The target is a TIR domain-containing protein from Dreissena polymorpha, possibly represented here by a single domain.

Target sequence: MRKNENNRVNALRRLRAGDGDSEFAVFFAFSCRDDAFVSEHVVGPLRDHLKRAVGTDRDLLCVGDENFCFGRSIHDEVISCLRRSRLVVVLLSNEFLNSGFCKLEIDLALQLGKPVILMIKDQVTEELMSPSIAMLYRTNTRILWTRHGGDYILKSTWDNVVKSIIDTVSNKECVKRTNYATFQ

Starting binder sequence: MSKKEKFIEKFEFQAEIFIYRVELFLLYAEKNNEEISEEELLDHIEAEGEYAIRKLEKFLKKLQ

Predicted starting complex, target first:
């Protein structure tokens, strides 16, 4: 008997409730130079498909500093938003790799044990990658875009993207009791 | 809070983000022993500034 369906049911229930680390399904990390692409192509569809897949009206997508609280340090707000998110999706680009802020976000996500899924719209230079990003690039499922007539087209469907996200969240449900509290 | 006070709060926050991100750009360049030309620095500042302006414009529309 597989435990994957129980983990999936539990993950969805926690996302609908929105408590603790499940306020958001996704923290979406991207370079400011990619903001136009993210605003035009990613935020709307991803937000809508997440709501449908989880079965909630709550917004499950944390989009960078739009969710930060005023009057708090930027560093602490990154940590807070990461803690309240089940996983991180990174728009990996050469612009991302040249951003100290984006590198900080990834390092913090990995320190907090958050799964990272890579989204790629353009060719990236592997020589620019840190060892941790290079490992993720080589080992993880990637969400890919292609150019068609000057526009960007998702190579999969948003339903498949969101299914991959939910599957990743559900698998971490299985390992969530592996002594996170003992590391701190 | 008045609309003016809300805008000032958002503007100050957006300026903090701008400053922090530019500082991290310079910090990472120093760590990697990379010389940053004046043109490269200004290009990065412009990109972060354009981002900050877009966020302020979005905020002003919500205040309507």
């Amino acid at each position: 008997m597989r435990k994957n369906e129980n983990n999936r049911v539990n993950a969805l229930r926690r996302l609908r409730a929105g408590d603790g680390d499940s306020e958001f399904a996704v923290f979406f990390a991207f370079s400011c130079r990619d903001d136009a692409f993210v605003s035009e192509h990613v935020v709307g569809p991803l937000r809508d498909h997440l709501k449908r897949a989880v079965g909630t009206d709550r917004d499950l997508l944390c989009v960078g500093d739009e969710n930060f609280c005023f009057g708090r340090s930027i560093h602490d707000e990154v940590i807070s938003c990461l803690r309240r998110s089940r996983l991180v999706v990174v728009l990996l680009s050469n612009e991302f790799l040249n951003s100290g802020f984006c590198k900080l976000e990834i390092d913090l996500a990995l320190q907090l044990g958050k799964p990272v899924i890579l989204m790629i719209k353009d060719q990236v230079t592997e020589e620019l990658m840190s060892p941790s990003i290079a490992m993720l690039y080589r080992t993880n499922t990637r969400i890919l875009w292609t150019r068609h007539g000057g526009d960007y087209i998702l190579k999969s469907t948003w339903d498949n993207v969101v299914k991959s996200i939910i599957d990743t969240v559900s698998n971490k449900e299985c390992v969530k009791r592996t002594n996170y509290a003992t590391f701190q | 809070m008045s609309k003016k006070e809300k805008f000032i709060e958002k503007f100050e926050f957006q300026a903090e983000i701008f400053i922090y991100r530019v500082e991290l750009f310079l910090l990472y360049a120093e760590k990697n022993n990379e010389e940053i030309s004046e043109e490269e620095l200004l290009d990065h500042i412009e990109a972060e500034g354009e981002y900050a302006i877009r966020k302020l414009e979005k905020f002003l529309k919500k205040l309507q």

Every structure and every shift in binding described here is a computed prediction, not a measurement.

It would seem that Glu9His, in the binder's first helix, leaves predicted affinity lower than that of the starting sequence. The original glutamate rests against Phe70 in a target loop, whereas the histidine design cannot be placed reliably on the target. A rigid ring may fit here less well than a flexible chain, though there is no trustworthy structure to check. The starting sequence remains the template, the best design so far, on which each new one is built and against which it is judged.

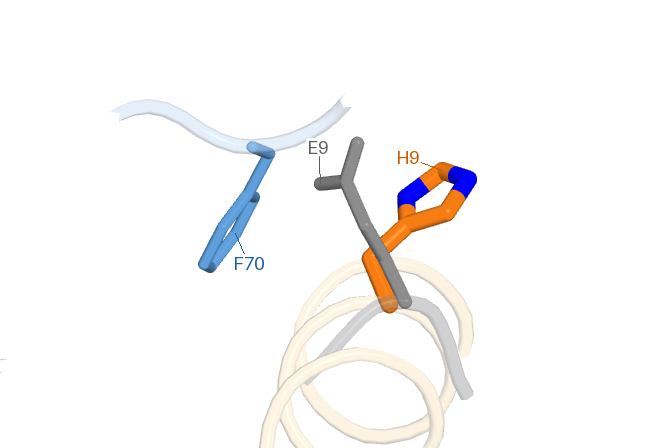
Glu9His beside target Phe70, with the old side chain in gray, the new one in orange and target residues in blue. These views use one predicted model apiece and draw its polar contacts as dashes; the discussion ignores those that don't recur across predictions.

Tyr20His renders the binder less potent in the prediction. Tyr20, midway along the first helix, lies against the target's Ile74 and Phe101, and with histidine the binding arrangement becomes uncertain. The smaller, more polar ring plausibly covers these hydrophobic side chains less well. The template keeps its tyrosine.

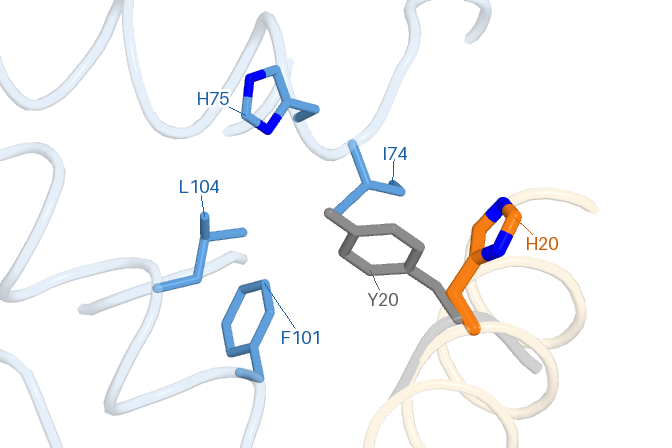
Tyr20His, overlaid on the earlier design's pose, with target Ile74, His75, Phe101 and Leu104.

Bearing the Asp43Phe substitution, the binder is expected to hold the target less strongly. Asp43, in the second helix, forms a salt bridge with the target's Arg33. Phenylalanine has no charge to offer that arginine, which may be why no dependable complex emerges. Asp43 stays.

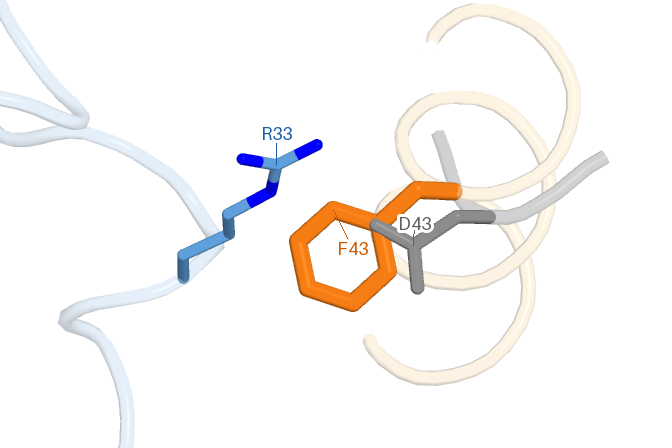
Asp43Phe next to target Arg33.

Lys58Arg is predicted to be favorable for binding. Near the end of the second helix, the lysine pairs with target Glu66; the arginine instead pairs with Asp35 and hydrogen bonds to Ser39. Its broad guanidinium group probably suits these neighboring oxygen-bearing side chains. Nearby, binder Lys55 trades target Asp35 for Asp65, and binder Tyr51 lets go of Asp65, so even a charge-preserving change can reorganize a polar network. This design becomes the template.

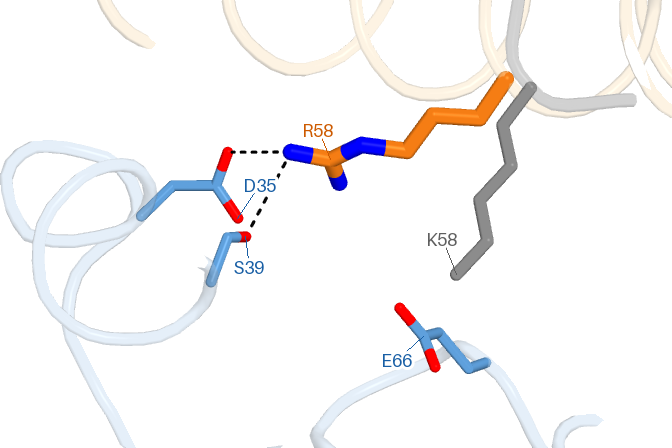
Lys58Arg with target Asp35, Ser39 and Glu66.

Here Glu9Gly lowers predicted binding. Glycine leaves only a trace of the glutamate's contact with target Phe70, and it also tends to destabilize helices. Taken with the histidine result, this suggests that position 9 needs a side chain that can both reach the ring and settle against it. The change is dropped.

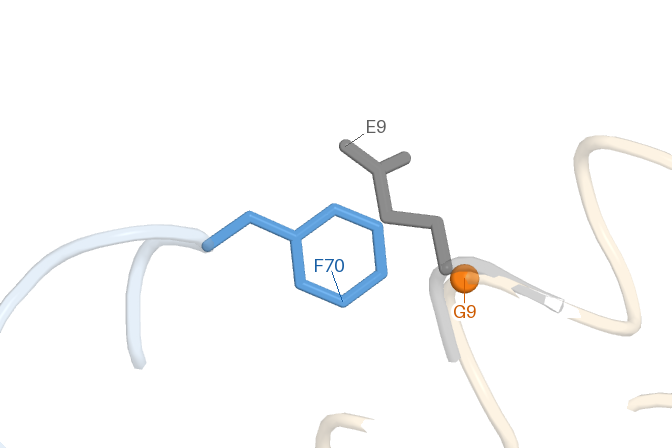
Glu9Gly beside target Phe70.

With Phe25Leu, His44Phe and Tyr51Asn together, predicted affinity falls sharply. In the template, binder Phe25 only grazes the target's Asn98 and Gly100, and His44 grazes Arg33 and Asn98, while Tyr51 sits against Cys32 and Asp35. The new design has no reliable placement. Losing the large Tyr51 ring is a reasonable suspect, but the three changes cannot be separated, and none is kept.

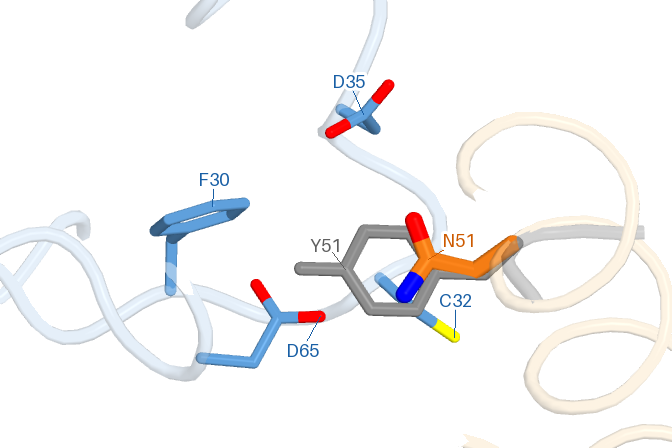
Tyr51Asn with target Phe30, Cys32, Asp35 and Asp65.

Phe25Asn would seem to leave affinity higher in the model. Where the phenylalanine in the first helix makes only glancing contact, asparagine hydrogen bonds to the backbone of target Gly100 and Phe101. Exposed backbone offers polar partners that an amide can use and a phenyl ring cannot. That apparently outweighs the loss of contact between binder Tyr20 and target Leu104, and Asn25 enters the template.

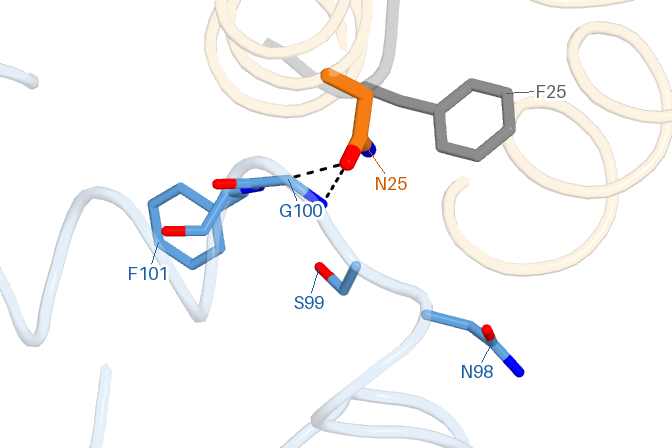
Phe25Asn with target Asn98, Ser99, Gly100 and Phe101.

Tyr28Ser makes the binder neither clearly more nor less potent in the prediction. Late in the first helix, the tyrosine covers the target's Gly100, Lys103 and Leu104, while serine merely brushes the first two. Binder Tyr20 regains Leu104, perhaps compensating, although some polar links elsewhere disappear. A residue can evidently touch a broad surface without being essential. The template is unchanged.

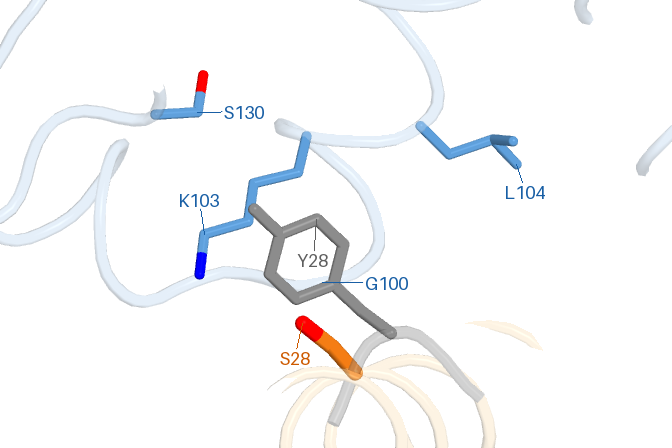
Tyr28Ser with target Gly100, Lys103, Leu104 and Ser130.

Carrying Tyr20His, Tyr28Trp and Lys31Val, the binder is predicted to bind less strongly. His20 retains target Ile74 but gives up the tyrosine's contact with Phe101 and its packing and hydrogen bond with His75. Trp28 covers the same target residues as Tyr28, and Val31 loses the lysine's faint touch on Leu104. Binder Phe13 also slips off target Cys69 and Ile74. Since Tyr20His is unfavorable alone, it is the likeliest cause, though the others may contribute. All three are set aside.

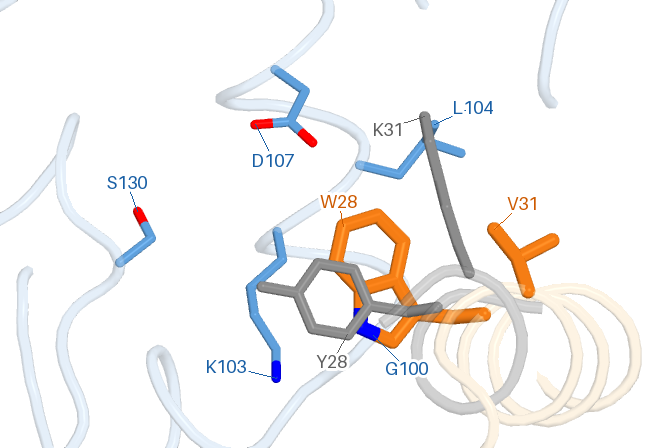
Tyr28Trp and Lys31Val with target Gly100, Lys103, Leu104, Asp107 and Ser130.

The pair Ile17Asn and Ala47Leu is strongly unfavorable for predicted binding. Binder Ile17 nestles against the target's Asp65 and Ile74, and Ala47, on the second helix, lies against Arg33. After the changes, the model finds no convincing way to seat the binder. Asparagine may put a polar group where hydrophobic packing is needed, or leucine may crowd the arginine, or both. The template retains Ile17 and Ala47.

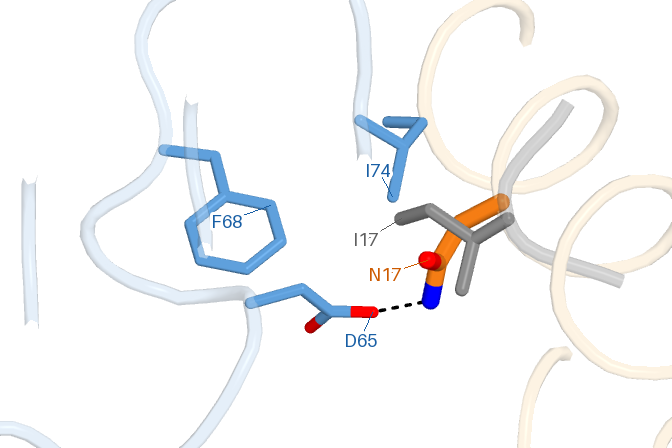
Ile17Asn with target Asp65, Phe68 and Ile74.

Here Phe13His and Glu16Lys together raise computed binding. In the first helix, His13 keeps the phenylalanine's contacts with target Phe68 and Phe70 but loses Cys69 and Ile74. Lys16 leans on Ile74, as the glutamate does. Elsewhere, binder Arg21 and Tyr51 re-engage target Asp65, while Gln14 releases it. The local contacts do not explain the gain, and neither change can be credited alone. Both pass into the template.

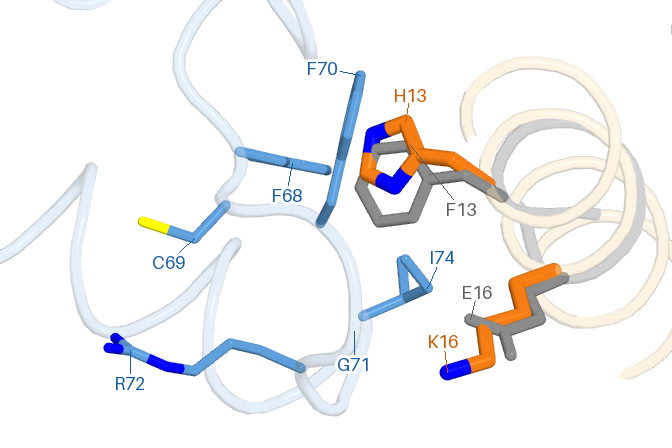
Phe13His and Glu16Lys with target Phe68, Cys69, Phe70, Gly71, Arg72 and Ile74.

With Lys16Leu, predicted affinity decreases. Leucine touches target Ile74 just as lysine does, so the more hydrophobic side chain finds no new partner. Meanwhile binder Lys10 loses target Phe70, Tyr51 loses its packing against Asp65, and Lys55 loses its salt bridge to Glu66. These scattered losses may matter more than anything at position 16 itself. Lys16 remains.

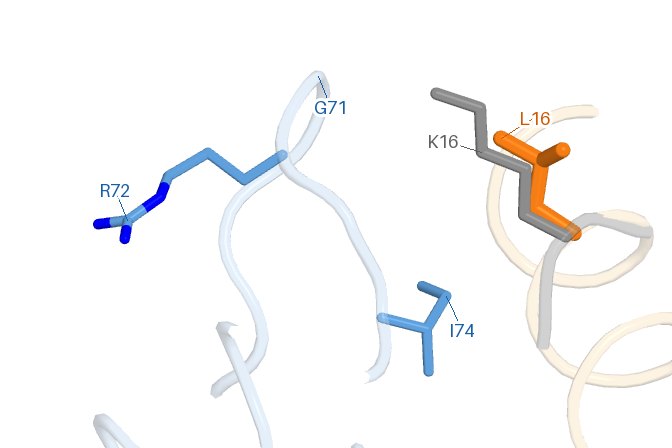
Lys16Leu with target Gly71, Arg72 and Ile74.

It would seem that Glu9Leu, Ile17Met and Arg21Asp jointly leave predicted affinity lower. Leu9 still meets target Phe70, and Met17 adds Phe101 to the isoleucine's contacts with Asp65, Phe68 and Ile74. Asp21 stays against Phe101 but cannot make the arginine's salt bridge to Asp65. Placing an acid near that target acid could be costly, although this design does not isolate the effect and also loses hydrogen bonds from binder Asn25 and Tyr51. The template stands.

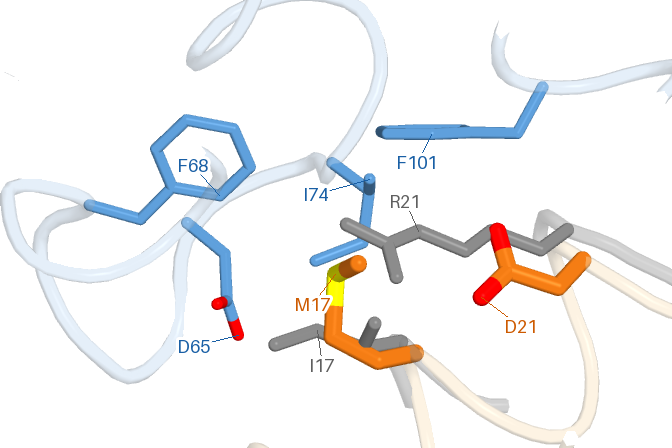
Ile17Met and Arg21Asp with target Asp65, Phe68, Ile74 and Phe101.

Tyr28Glu leaves the binder about equally potent in the model. Glutamate keeps contact with target Gly100 and Lys103 and forms a salt bridge to the latter, but no longer reaches Leu104. Polar links elsewhere are both gained and lost. As with serine, the outcome suggests a tolerant position, where even a complementary charge brings no net benefit. Tyr28 is retained.

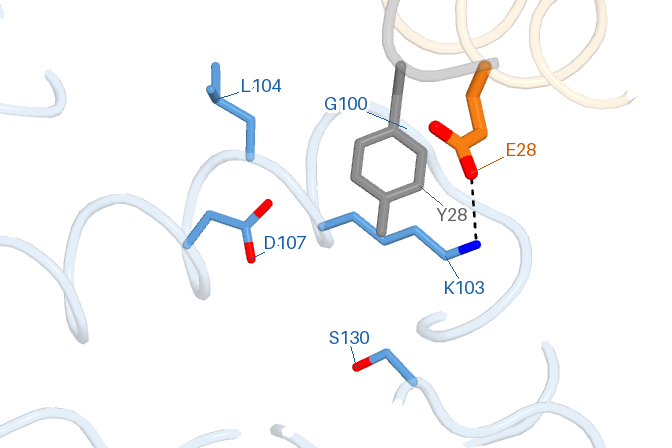
Tyr28Glu with target Gly100, Lys103, Leu104, Asp107 and Ser130.

Bearing Lys55Gln, the binder is predicted to bind more strongly. In the second helix, the lysine's salt bridges to target Asp65 and Glu66 give way to a glutamine hydrogen bond with Asp65. Binder Lys10 and Gln14 now engage Asp65, while Arg21 and Tyr51 release it. Binder Tyr20 regains target Leu104, and Asn25 loses its bond to the Phe101 backbone. The benefit may come from this redistribution around Asp65, so tallying salt bridges would be a poor guide. Gln55 joins the template.

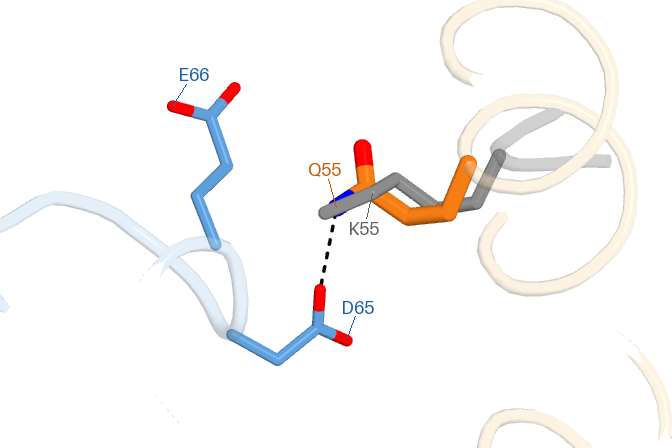
Lys55Gln with target Asp65 and Glu66.

Glu9Arg, Leu24Ile and Asn32Asp, all in the first helix, are together favorable for predicted binding. Arg9 preserves the contact with target Phe70, consistent with a long, flexible side chain fitting there. Ile24 keeps the leucine's hold on Phe101 and Leu104 but loses Gly100. Asp32 turns the asparagine's slight contact with Lys103 into a salt bridge, and binder Asn25 recovers its bond to the Phe101 backbone. The new charge pair is an appealing explanation, but it is never tested alone. All three changes are carried forward.

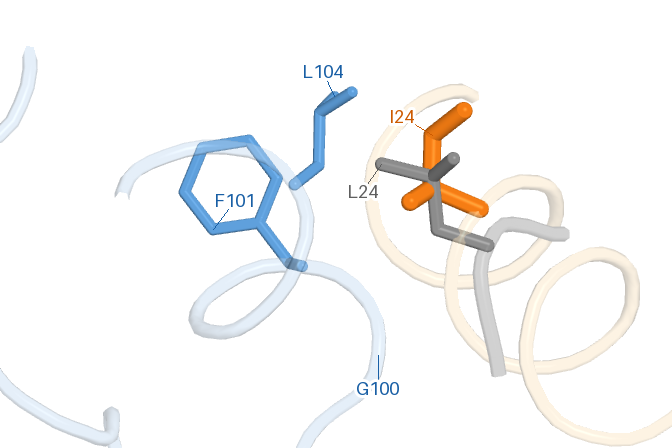
Leu24Ile with target Gly100, Phe101 and Leu104.

This last design is the best overall, with a confidently modelled interface and far better predicted binding than the start. It carries Glu9Arg, Phe13His, Glu16Lys, Leu24Ile, Phe25Asn, Asn32Asp, Lys55Gln and Lys58Arg.

Final binder sequence: MSKKEKFIRKFEHQAKIFIYRVEINLLYAEKDNEEISEEELLDHIEAEGEYAIRQLERFLKKLQ

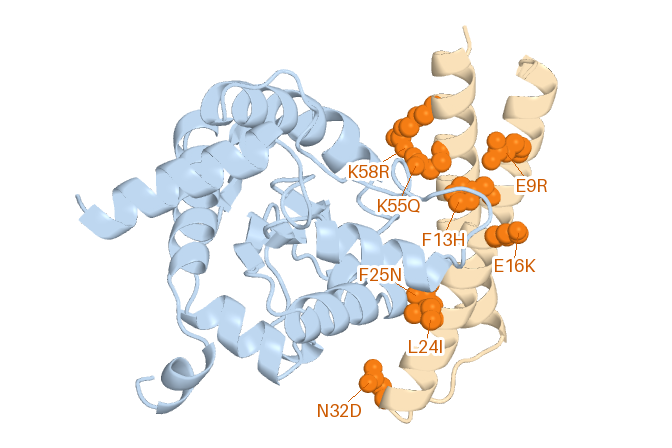
The final complex, with the target in pale blue, the binder in pale orange and side chains that differ from the start as orange spheres.

The predictions favor a first helix that covers the target's hydrophobic surface: Tyr20 against Ile74, His75, Phe101 and Leu104, flanked by the aliphatic side chains of Ile17 and Ile24. Toward the target's Phe68 and Phe70, they favor a long side chain at binder position 9 and accept histidine at 13 alongside lysine at 16. At the helix's other end, they favor a small amide at 25 for the backbone of target Gly100 and Phe101, and possibly an acid at 32 for Lys103. Position 28 tolerates quite different side chains.

On the second helix, the predictions favor aspartate at 43 for target Arg33, glutamine at 55 for Asp65 and arginine at 58 for Asp35. Small Ala47 and aromatic Tyr51 also look worth keeping, though each is only tested in combination. They disfavor histidine or glycine at binder position 9, leucine at 16, histidine at 20 and phenylalanine at 43. With less certainty, they also argue against asparagine at 17 or 51, added bulk at 47, and an acid at 21 facing the target's Asp65.